# An antibody Fv against a Burkholderiales cytoplasmic protein

A surface of short strands and loops, where lysines and glutamates lie among serines, glycines, prolines and a methionine, poses a chemical problem: a binder must accommodate charges, exposed backbone and small nonpolar patches within one footprint. The target here was such a site on a cytoplasmic protein from Burkholderiales, possibly represented by just one domain. Every structure and outcome below was computed, and none was measured.

Target sequence: MPKLNLIVHGSFLAALLALSGGAALAQDPTKVAPEIYKVTSDNQYARVLDIHLKPGAKSPMHSHPGYVAVALTPCKVRFSTPGGKSQEVEFKSGEASWRDSESHSVENLGTAECHVMNIEVKNATKEKKK

Starting Fv: VH: EVQLVQSGPELKKPGASVKVSCKASGYTFTSHEINWVRQAPGQGLEWMGWIDTKTGQTTYADDFKGRFVFSLDTSVSTAYLQISSLKAEDTAVYYCERRDDDDNWGQGTLVTVSS VL: DIQVTQSPSSLSASVGDRVTITCITSTDIHNKLNWYQQKPGKVPKLLISGATTLEPGVPSRFSGSGSGTDFTLTISSLQPEDVATYYCLQYAAVALTFGQGTKVEIK

Structure prediction before any mutation:
């Protein structure tokens, strides 16, 4: 009789993340996907996340403030935003870009691991009076 | 061409269950989330929640936590909405929706709950 | 969760009038707001995405403006075919929120 324990372990890990990702966690990426999003620095100005997303993997939907994303490796990803257009983006190693506050999931469309650092800016303001 | 085709209208009694299907075609089903939207007769649109078709993650609006369950069968590119313990106030049109470059809505499924 | 207040709930205007509909959100959502049109008996249709981007095939008399918490849909010259209910939707949070809708009628 085949043992489905290994399949259950895989499903258990995914189900555990889904169960622990309920509304009580405020959809913080370090709470809903701690194996992907790890805090490396957190002070009154910024929180820095170290991100490892395996080929073909997709993060759970999560929220963050405005941030700078810095690709440490080349990355091809799809950002999925509930209610908005999906966006396929390619980053070169060392490329940095600003992203406004949003909720999204991220899928690695490439064949190598994506390694990214996000620098979340605390109290970020986008308004400029002209 | 992207299409979302929903199951036909349902007439149910209070306390029953219903399962609405939403079959997708014309794109890779697991590449985009499916939203569920309710519209009671003469009322506005209510976002019920969404399901991630790749990971199975679900999010429900507060008013829809409990008797409303989203599920998938990716082998037939189909999303489901199940409503248990039906109440008269569940009478509504239920839409599935997918947002990408285009915005695609199912045709809606009327669920009528009357005693 | 982000609250969305849409106003007015209904309006009646003449052909050619300028019509404005507003949505106000409880928190800064930057530009994460869509506008939809729903004609009686039809499925909703996306008009404006990202607060200001006119979707393909939508007449140029429709425009969206605003960012942050205050958003406006404008119909510069109301036409008979614009009789519909209009909705905004915020998508800044994981949980989405529709406005309650604005029913637009011709006098």
């Amino acid at each position: 009789m085949p043992k489905l324990n290994l399949i259950v372990h895989g499903s258990f890990l995914a189900a555990l993340l889904a169960l622990s990702g309920g509304a009580a966690l405020a959809q913080d990426p370090t709470k809903v996907a701690p194996e992907i999003y790890k805090v490396t620095s957190d002070n009154q100005y910024a929180r820095v996340l170290d991100i490892h997303l395996k080929p073909g993997a997709k993060s759970p939907m999560h929220s963050h403030p405005g941030y700078v994303a810095v690709a440490l490796t080349p990355c091809k990803v799809r950002f999925s935003t509930p209610g908005g257009k999906s966006q396929e983006v390619e980053f070169k190693s060392g490329e940095a870009s600003w992203r406004d506050s949003e909720s999204h999931s991220v899928e690695n469309l490439g064949t190598a691991e994506c390694h990214v650092m996000n620098i979340e800016v605390k109290n970020a303001t986008k308004e400029k009076k002209k | 061409e992207v299409q979302l085709v929903q199951s036909g209208p349902e007439l149910k009694k209070p306390g029953a269950s219903v399962k609405v299907s939403c079959k997708a075609s014309g794109y890779t089903f697991t590449s985009h989330e499916i939203n569920w939207v309710r519209q009671a007769p003469g009322q506005g649109l209510e976002w019920m929640g969404w399901i991630d078709t790749k990971t199975g993650q679900t999010t429900y609006a507060d008013d829809f936590k409990g008797r409303f369950v989203f599920s998938l069968d990716t082998s037939v590119s189909t999303a489901y909405l199940q409503i248990s313990s039906l109440k008269a106030e569940d009478t509504a049109v239920y839409y599935c929706e997918r947002r990408d470059d285009d915005d695609n809505w199912g045709q809606g499924t009327l669920v009528t709950v009357s005693s | 969760d982000i609250q969305v207040t849409q106003s007015p709930s209904s309006l009646s205007a003449s052909v050619g009038d300028r019509v404005t509909i507003t949505c106000i959100t409880s928190t800064d959502i930057h530009n994460k707001l869509n506008w939809y049109q729903q004609k009686p008996g039809k499925v909703p249709k996306l008009l404006i995405s990202g607060a200001t981007t006119l979707e393909p095939g939508v007449p140029s008399r429709f425009s969206g403006s605003g960012s942050g918490t205050d958003f406006t849909l404008t119909i510069s010259s109301l036409q008979p075919e614009d009789v519909a209910t209009y909705y905004c939707l915020q998508y800044a949070a994981v949980a989405l929120t529709f406005g309650q809708g604005t029913k637009v009628e011709i006098k």

Binder residues are marked VH or VL and numbered sequentially along each chain, without an antibody numbering scheme. Each design was compared with the baseline, the best design up to that point.

## The surface around target M61 and P82

The first design combined VL E55R + L96N. VL E55 had only grazed target K85, while VL L96 lay against target P82. The design came out far behind in the prediction, with no reliable pose. An arginine near a lysine and a polar amide beside a proline were both plausible liabilities, but their effects could not be separated.

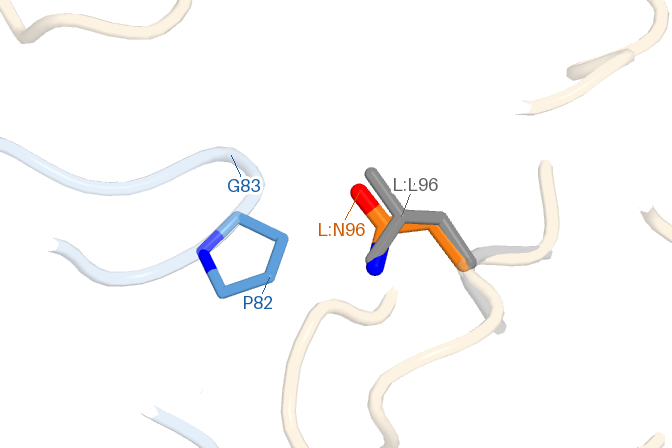
VL L96N beside target P82 and G83, with the old side chain gray, the new one orange and target residues blue. Only one of the repeated predictions is pictured each time, with dashes for its possible hydrogen bonds; the text goes by what most predictions agree on, which may be fewer bonds.

VH S31L + W50I replaced a serine at the fringe of target R78 and S80 and a tryptophan resting on target M61 and P82. By the model, this design was far less likely to bind, and it could not be placed with confidence. Isoleucine may have been too small to replace the broad indole ring, though the added leucine could also have interfered.

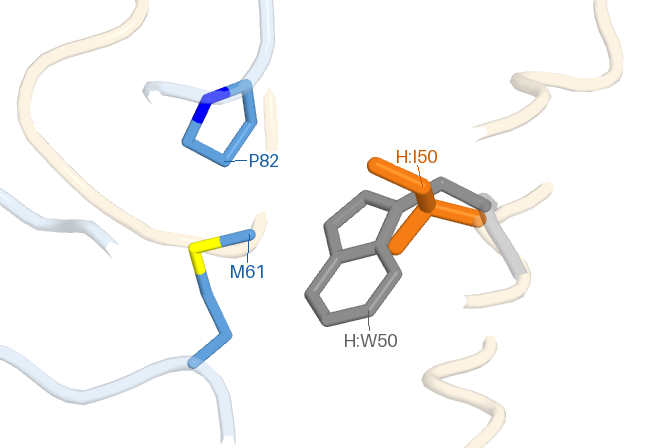
VH W50I with target M61 and P82.

VH W50Y + T55I + VL L96D changed the same tryptophan, a threonine touching target K58, and the leucine on target P82. Predicted binding was much weaker, again without a dependable pose. Putting a carboxylate against a proline ring was a likely cost, although no single mutation could be blamed.

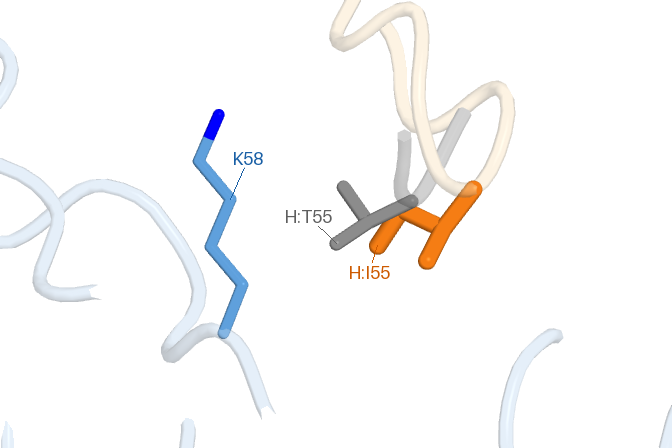
VH T55I next to target K58.

VH E33L removed a glutamate that formed a salt bridge with target K58, touched target M61 and hydrogen-bonded to target S105. Predicted affinity rose, and the design became the baseline. The leucine gave up those contacts and settled against target P82. Partly burying a carboxylate may have cost more than its polar bonds repaid, especially as VH D52 already offered target K58 a counter-charge.

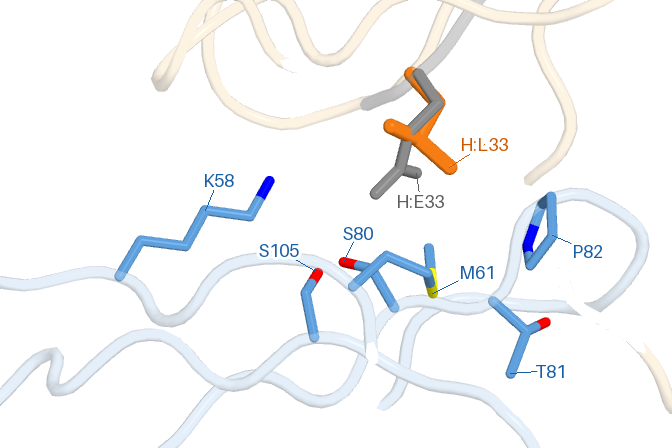
VH E33L among target K58, M61, P82 and S105.

Next came VH S31G + D100L + VL V94R. VH S31 lay at the edge of target R78 and S80, and VH D100 at the edge of target K85 and S86. VL V94 packed against target Q27 and M61, and its backbone hydrogen-bonded to target S103. Predicted binding was sharply reduced, and no credible pose emerged. Crowding by the long, charged arginine was one possible cause, and loss of an acid near target K85 another.

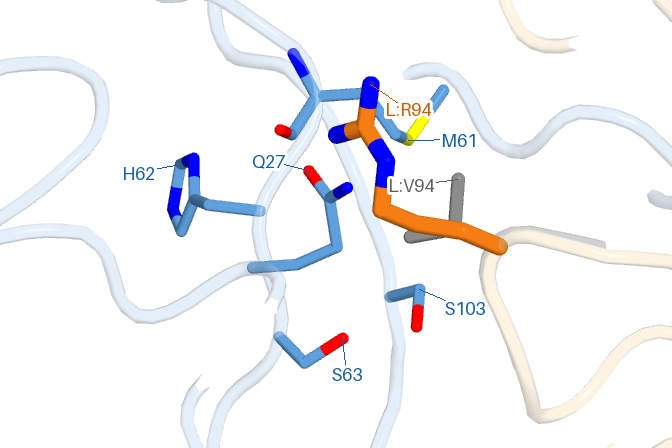
VL V94R with target Q27, M61 and S103.

VH L33Y + T55L enlarged the residues touching target P82 and K58, respectively. This design came out ahead in the prediction, and both mutations were carried forward. The tyrosine spread across target M61, S80, T81 and P82 and restored the hydrogen bond to target S105, while the leucine covered target K58 and P60. Elsewhere, VH K54 gained a hydrogen bond to the backbone of target G56, and VH D100 bonded to target S86. Tyrosine probably suited this mixed surface by offering a ring and an uncharged hydroxyl, but the credit belonged to the pair.

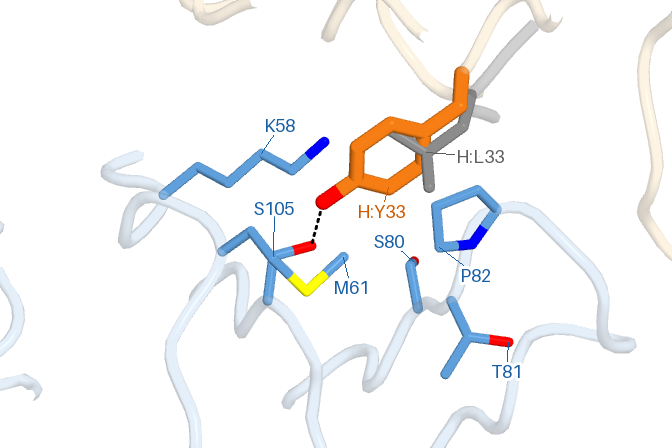
VH L33Y among target M61, S80, T81, P82 and S105.

## The loop and strand from target P82 to S86

VH L55A + VL Y91F + L96M altered the leucine on target K58 and P60, a tyrosine on target G83 and G84, and the leucine on target P82. Predicted affinity fell. The alanine made no lasting contact, and VH D52 no longer packed against target K58. The phenylalanine stayed on the glycines, and the methionine touched target P82 and G83. Lost packing at VH 55 was therefore the most visible explanation.

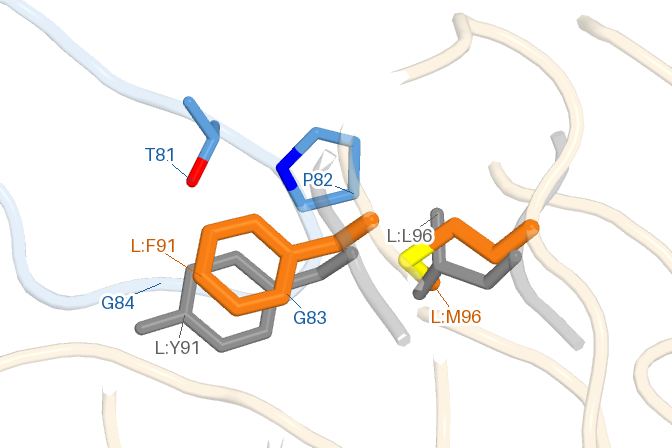
VL Y91F + L96M with target T81, P82, G83 and G84.

VL Y91F was then tested alone, removing only the hydroxyl from the ring on target G83 and G84. Predicted binding was essentially unchanged, and the baseline was retained. The pose shifted, but the ring kept both contacts. The hydroxyl thus seemed dispensable, which pointed to VH L55A or VL L96M as the source of the previous loss.

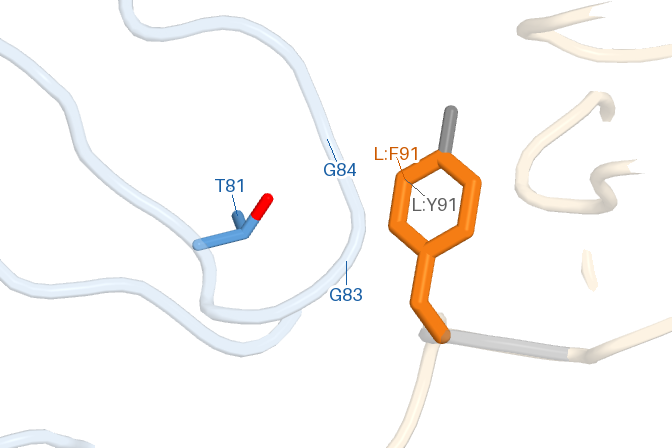
VL Y91F against target T81, G83 and G84.

VH D100S + D101E + VL N34Y changed three polar contacts. VH D100 hydrogen-bonded to the side chain and backbone of target S86, VH D101 formed a salt bridge with target K85, and VL N34 bonded to the backbone of target G83. The design was less likely to bind, by the model. In a shifted pose, the new tyrosine kept the bond to target G83, but the serine and glutamate merely brushed target K85, and VH Y33 left target T81 and P82. VL E55 took up a salt bridge with target K85, apparently without making up the loss. Keeping the charge at VH 101 had not been enough to keep its contact.

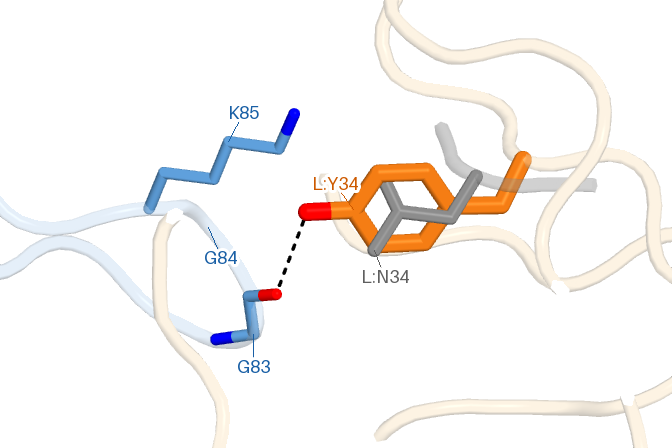
VL N34Y beside target G83, G84 and K85.

VH L55G + D100S + VL N34A shortened the residues that met target K58 and P60, target S86, and target G83, respectively. Predicted binding was far weaker. Neither the glycine nor the alanine held a contact, the serine only skimmed target K85 and S86, and VH D101 lost its salt bridge. VL E55 again paired with target K85, but removing packing and hydrogen bonds at several places probably outweighed this.

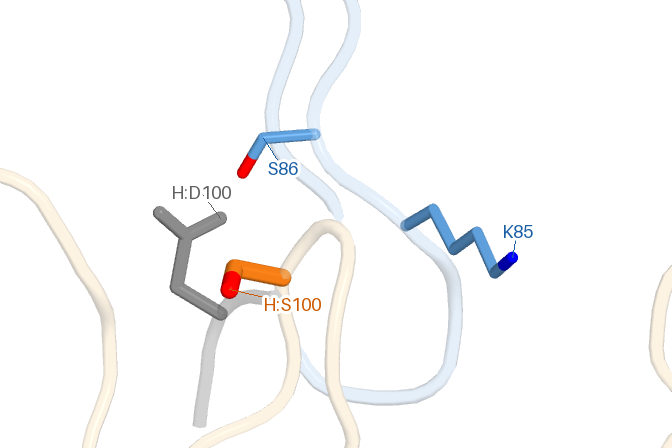
VH D100S with target K85 and S86.

The next design was VH R99M + VL T52R + A92F. VH R99 lay along target G83, G84 and K85, VL T52 had no stable contact, and VL A92 only just reached target E102 and S103. Predicted binding was improved, and all three mutations entered the baseline. The pose moved: the methionine packed on target G83 and made a backbone-to-backbone hydrogen bond with target K85, while the phenylalanine met target S101. VH Y33 traded target T81 and P82 for G83 and G84, and VH H32 bonded to target S86. Removing a positive charge near target K85 may have helped, as may the added ring. VL R52 made no steady contact, so any contribution from it was unexplained.

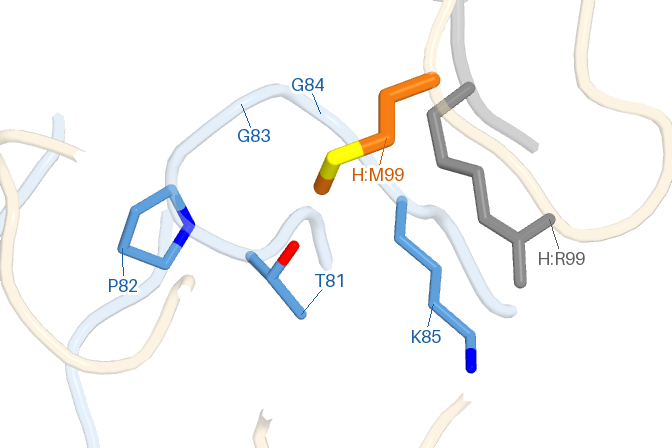
VH R99M along target G83, G84 and K85.

## Contacts at target P60, P82 and K85

VH Q57E put a charge on a residue that packed against target P60 and hydrogen-bonded to the backbone of target M61. Predicted affinity stayed about level, so the mutation was not kept. Glutamate preserved both contacts, although VH Y33 lost touch with target S80. Similar length and an oxygen able to accept a hydrogen bond probably made the two residues interchangeable.

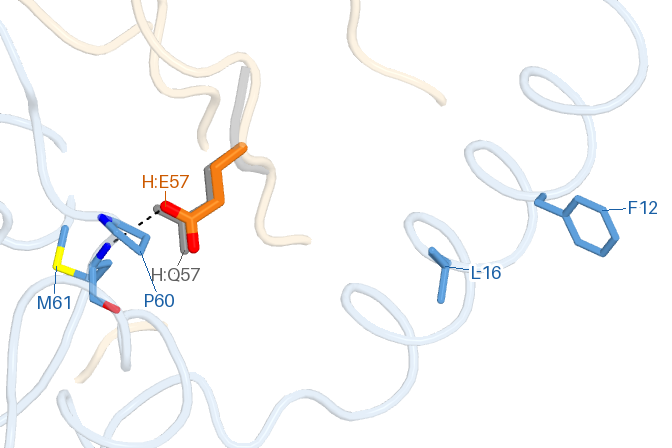
VH Q57E beside target P60 and M61.

VL L96N, now on its own, replaced the leucine covering target P82 and G83. The design came out behind in the prediction. The asparagine scarcely reached either residue, the pose shifted, and VH Y33 and W50 both lost contact with target G83. New salt bridges from VL K32 to target E102 and from VL E55 to target K85 did not compensate. Leucine's nonpolar, branched shape probably helped seat this loop, consistent with the losses in every design that replaced it.

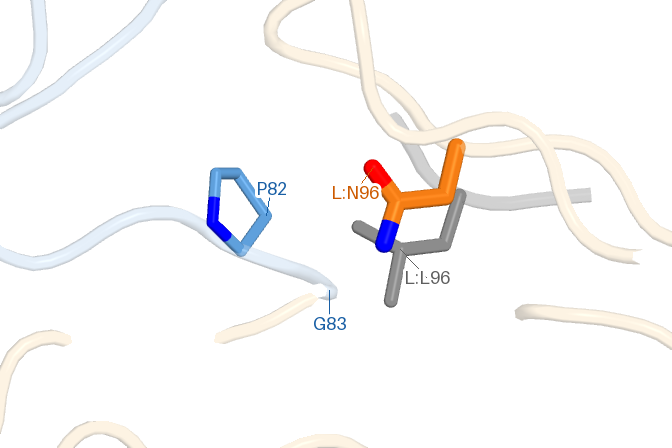
VL L96N with target P82 and G83.

VL G50N added a side chain where glycine had barely reached target K85. Predicted binding was about the same, and the baseline stood. The asparagine hydrogen-bonded to target K85, but VH M99 lost its backbone bond to that residue, so gain and loss may have cancelled.

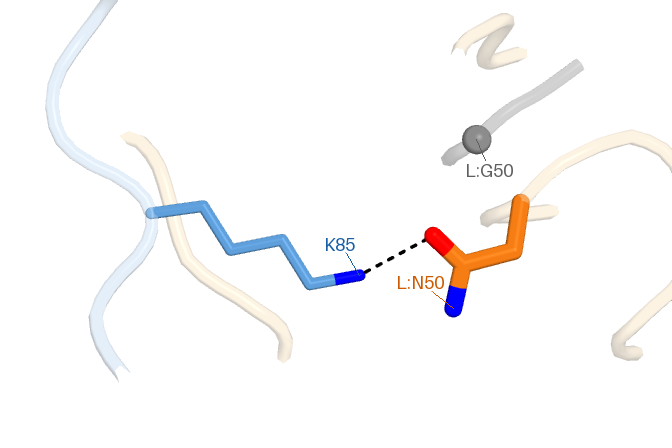
VL G50N next to target K85.

## The whole interface

The best design overall carried VH E33Y + T55L + R99M + VL T52R + A92F. It came out far ahead of the starting Fv in the prediction, with a confidently modelled interface.

Final Fv: VH: EVQLVQSGPELKKPGASVKVSCKASGYTFTSHYINWVRQAPGQGLEWMGWIDTKLGQTTYADDFKGRFVFSLDTSVSTAYLQISSLKAEDTAVYYCERMDDDDNWGQGTLVTVSS VL: DIQVTQSPSSLSASVGDRVTITCITSTDIHNKLNWYQQKPGKVPKLLISGARTLEPGVPSRFSGSGSGTDFTLTISSLQPEDVATYYCLQYFAVALTFGQGTKVEIK

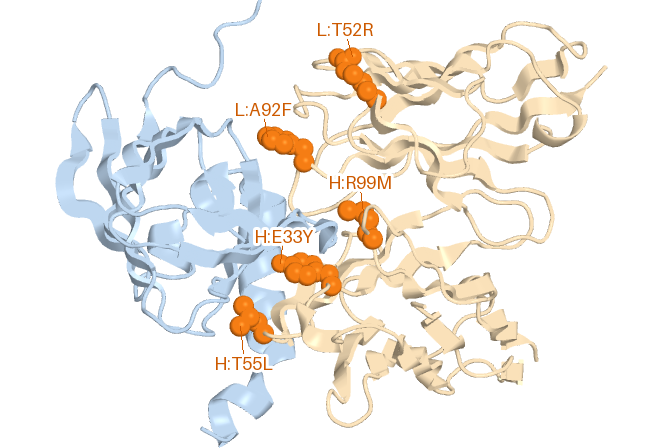
The final complex, with the target pale blue, the binder pale orange and side chains that differ from the start as orange spheres.

The predictions favored largely nonpolar packing over target M61, P82 and G83, supplied by VH Y33, VH W50 and VL L96, with VL V94 alongside. VH 33 did better uncharged, and tyrosine there also reached target S105. VL 96 preferred leucine to asparagine. The best design also placed leucine at VH 55 over target K58 and P60, methionine at VH 99 and phenylalanine at VL 92, although these arrived in combinations. VL 91 accepted tyrosine or phenylalanine, and VH 57 glutamine or glutamate.

Around this core, the predictions favored keeping the polar partners: VH D52 for target K58, VH K54 for target E107, VH D101 for target K85 and VH D100 for target S86. They argued against a polar residue at VL 96 and, less directly, against shrinking VH 50 or VH 55, stripping the contacts to target G83 and S86, or placing positive charge beside target K85. An extra salt bridge or hydrogen bond brought no predicted benefit when it came at the expense of existing contacts with that loop.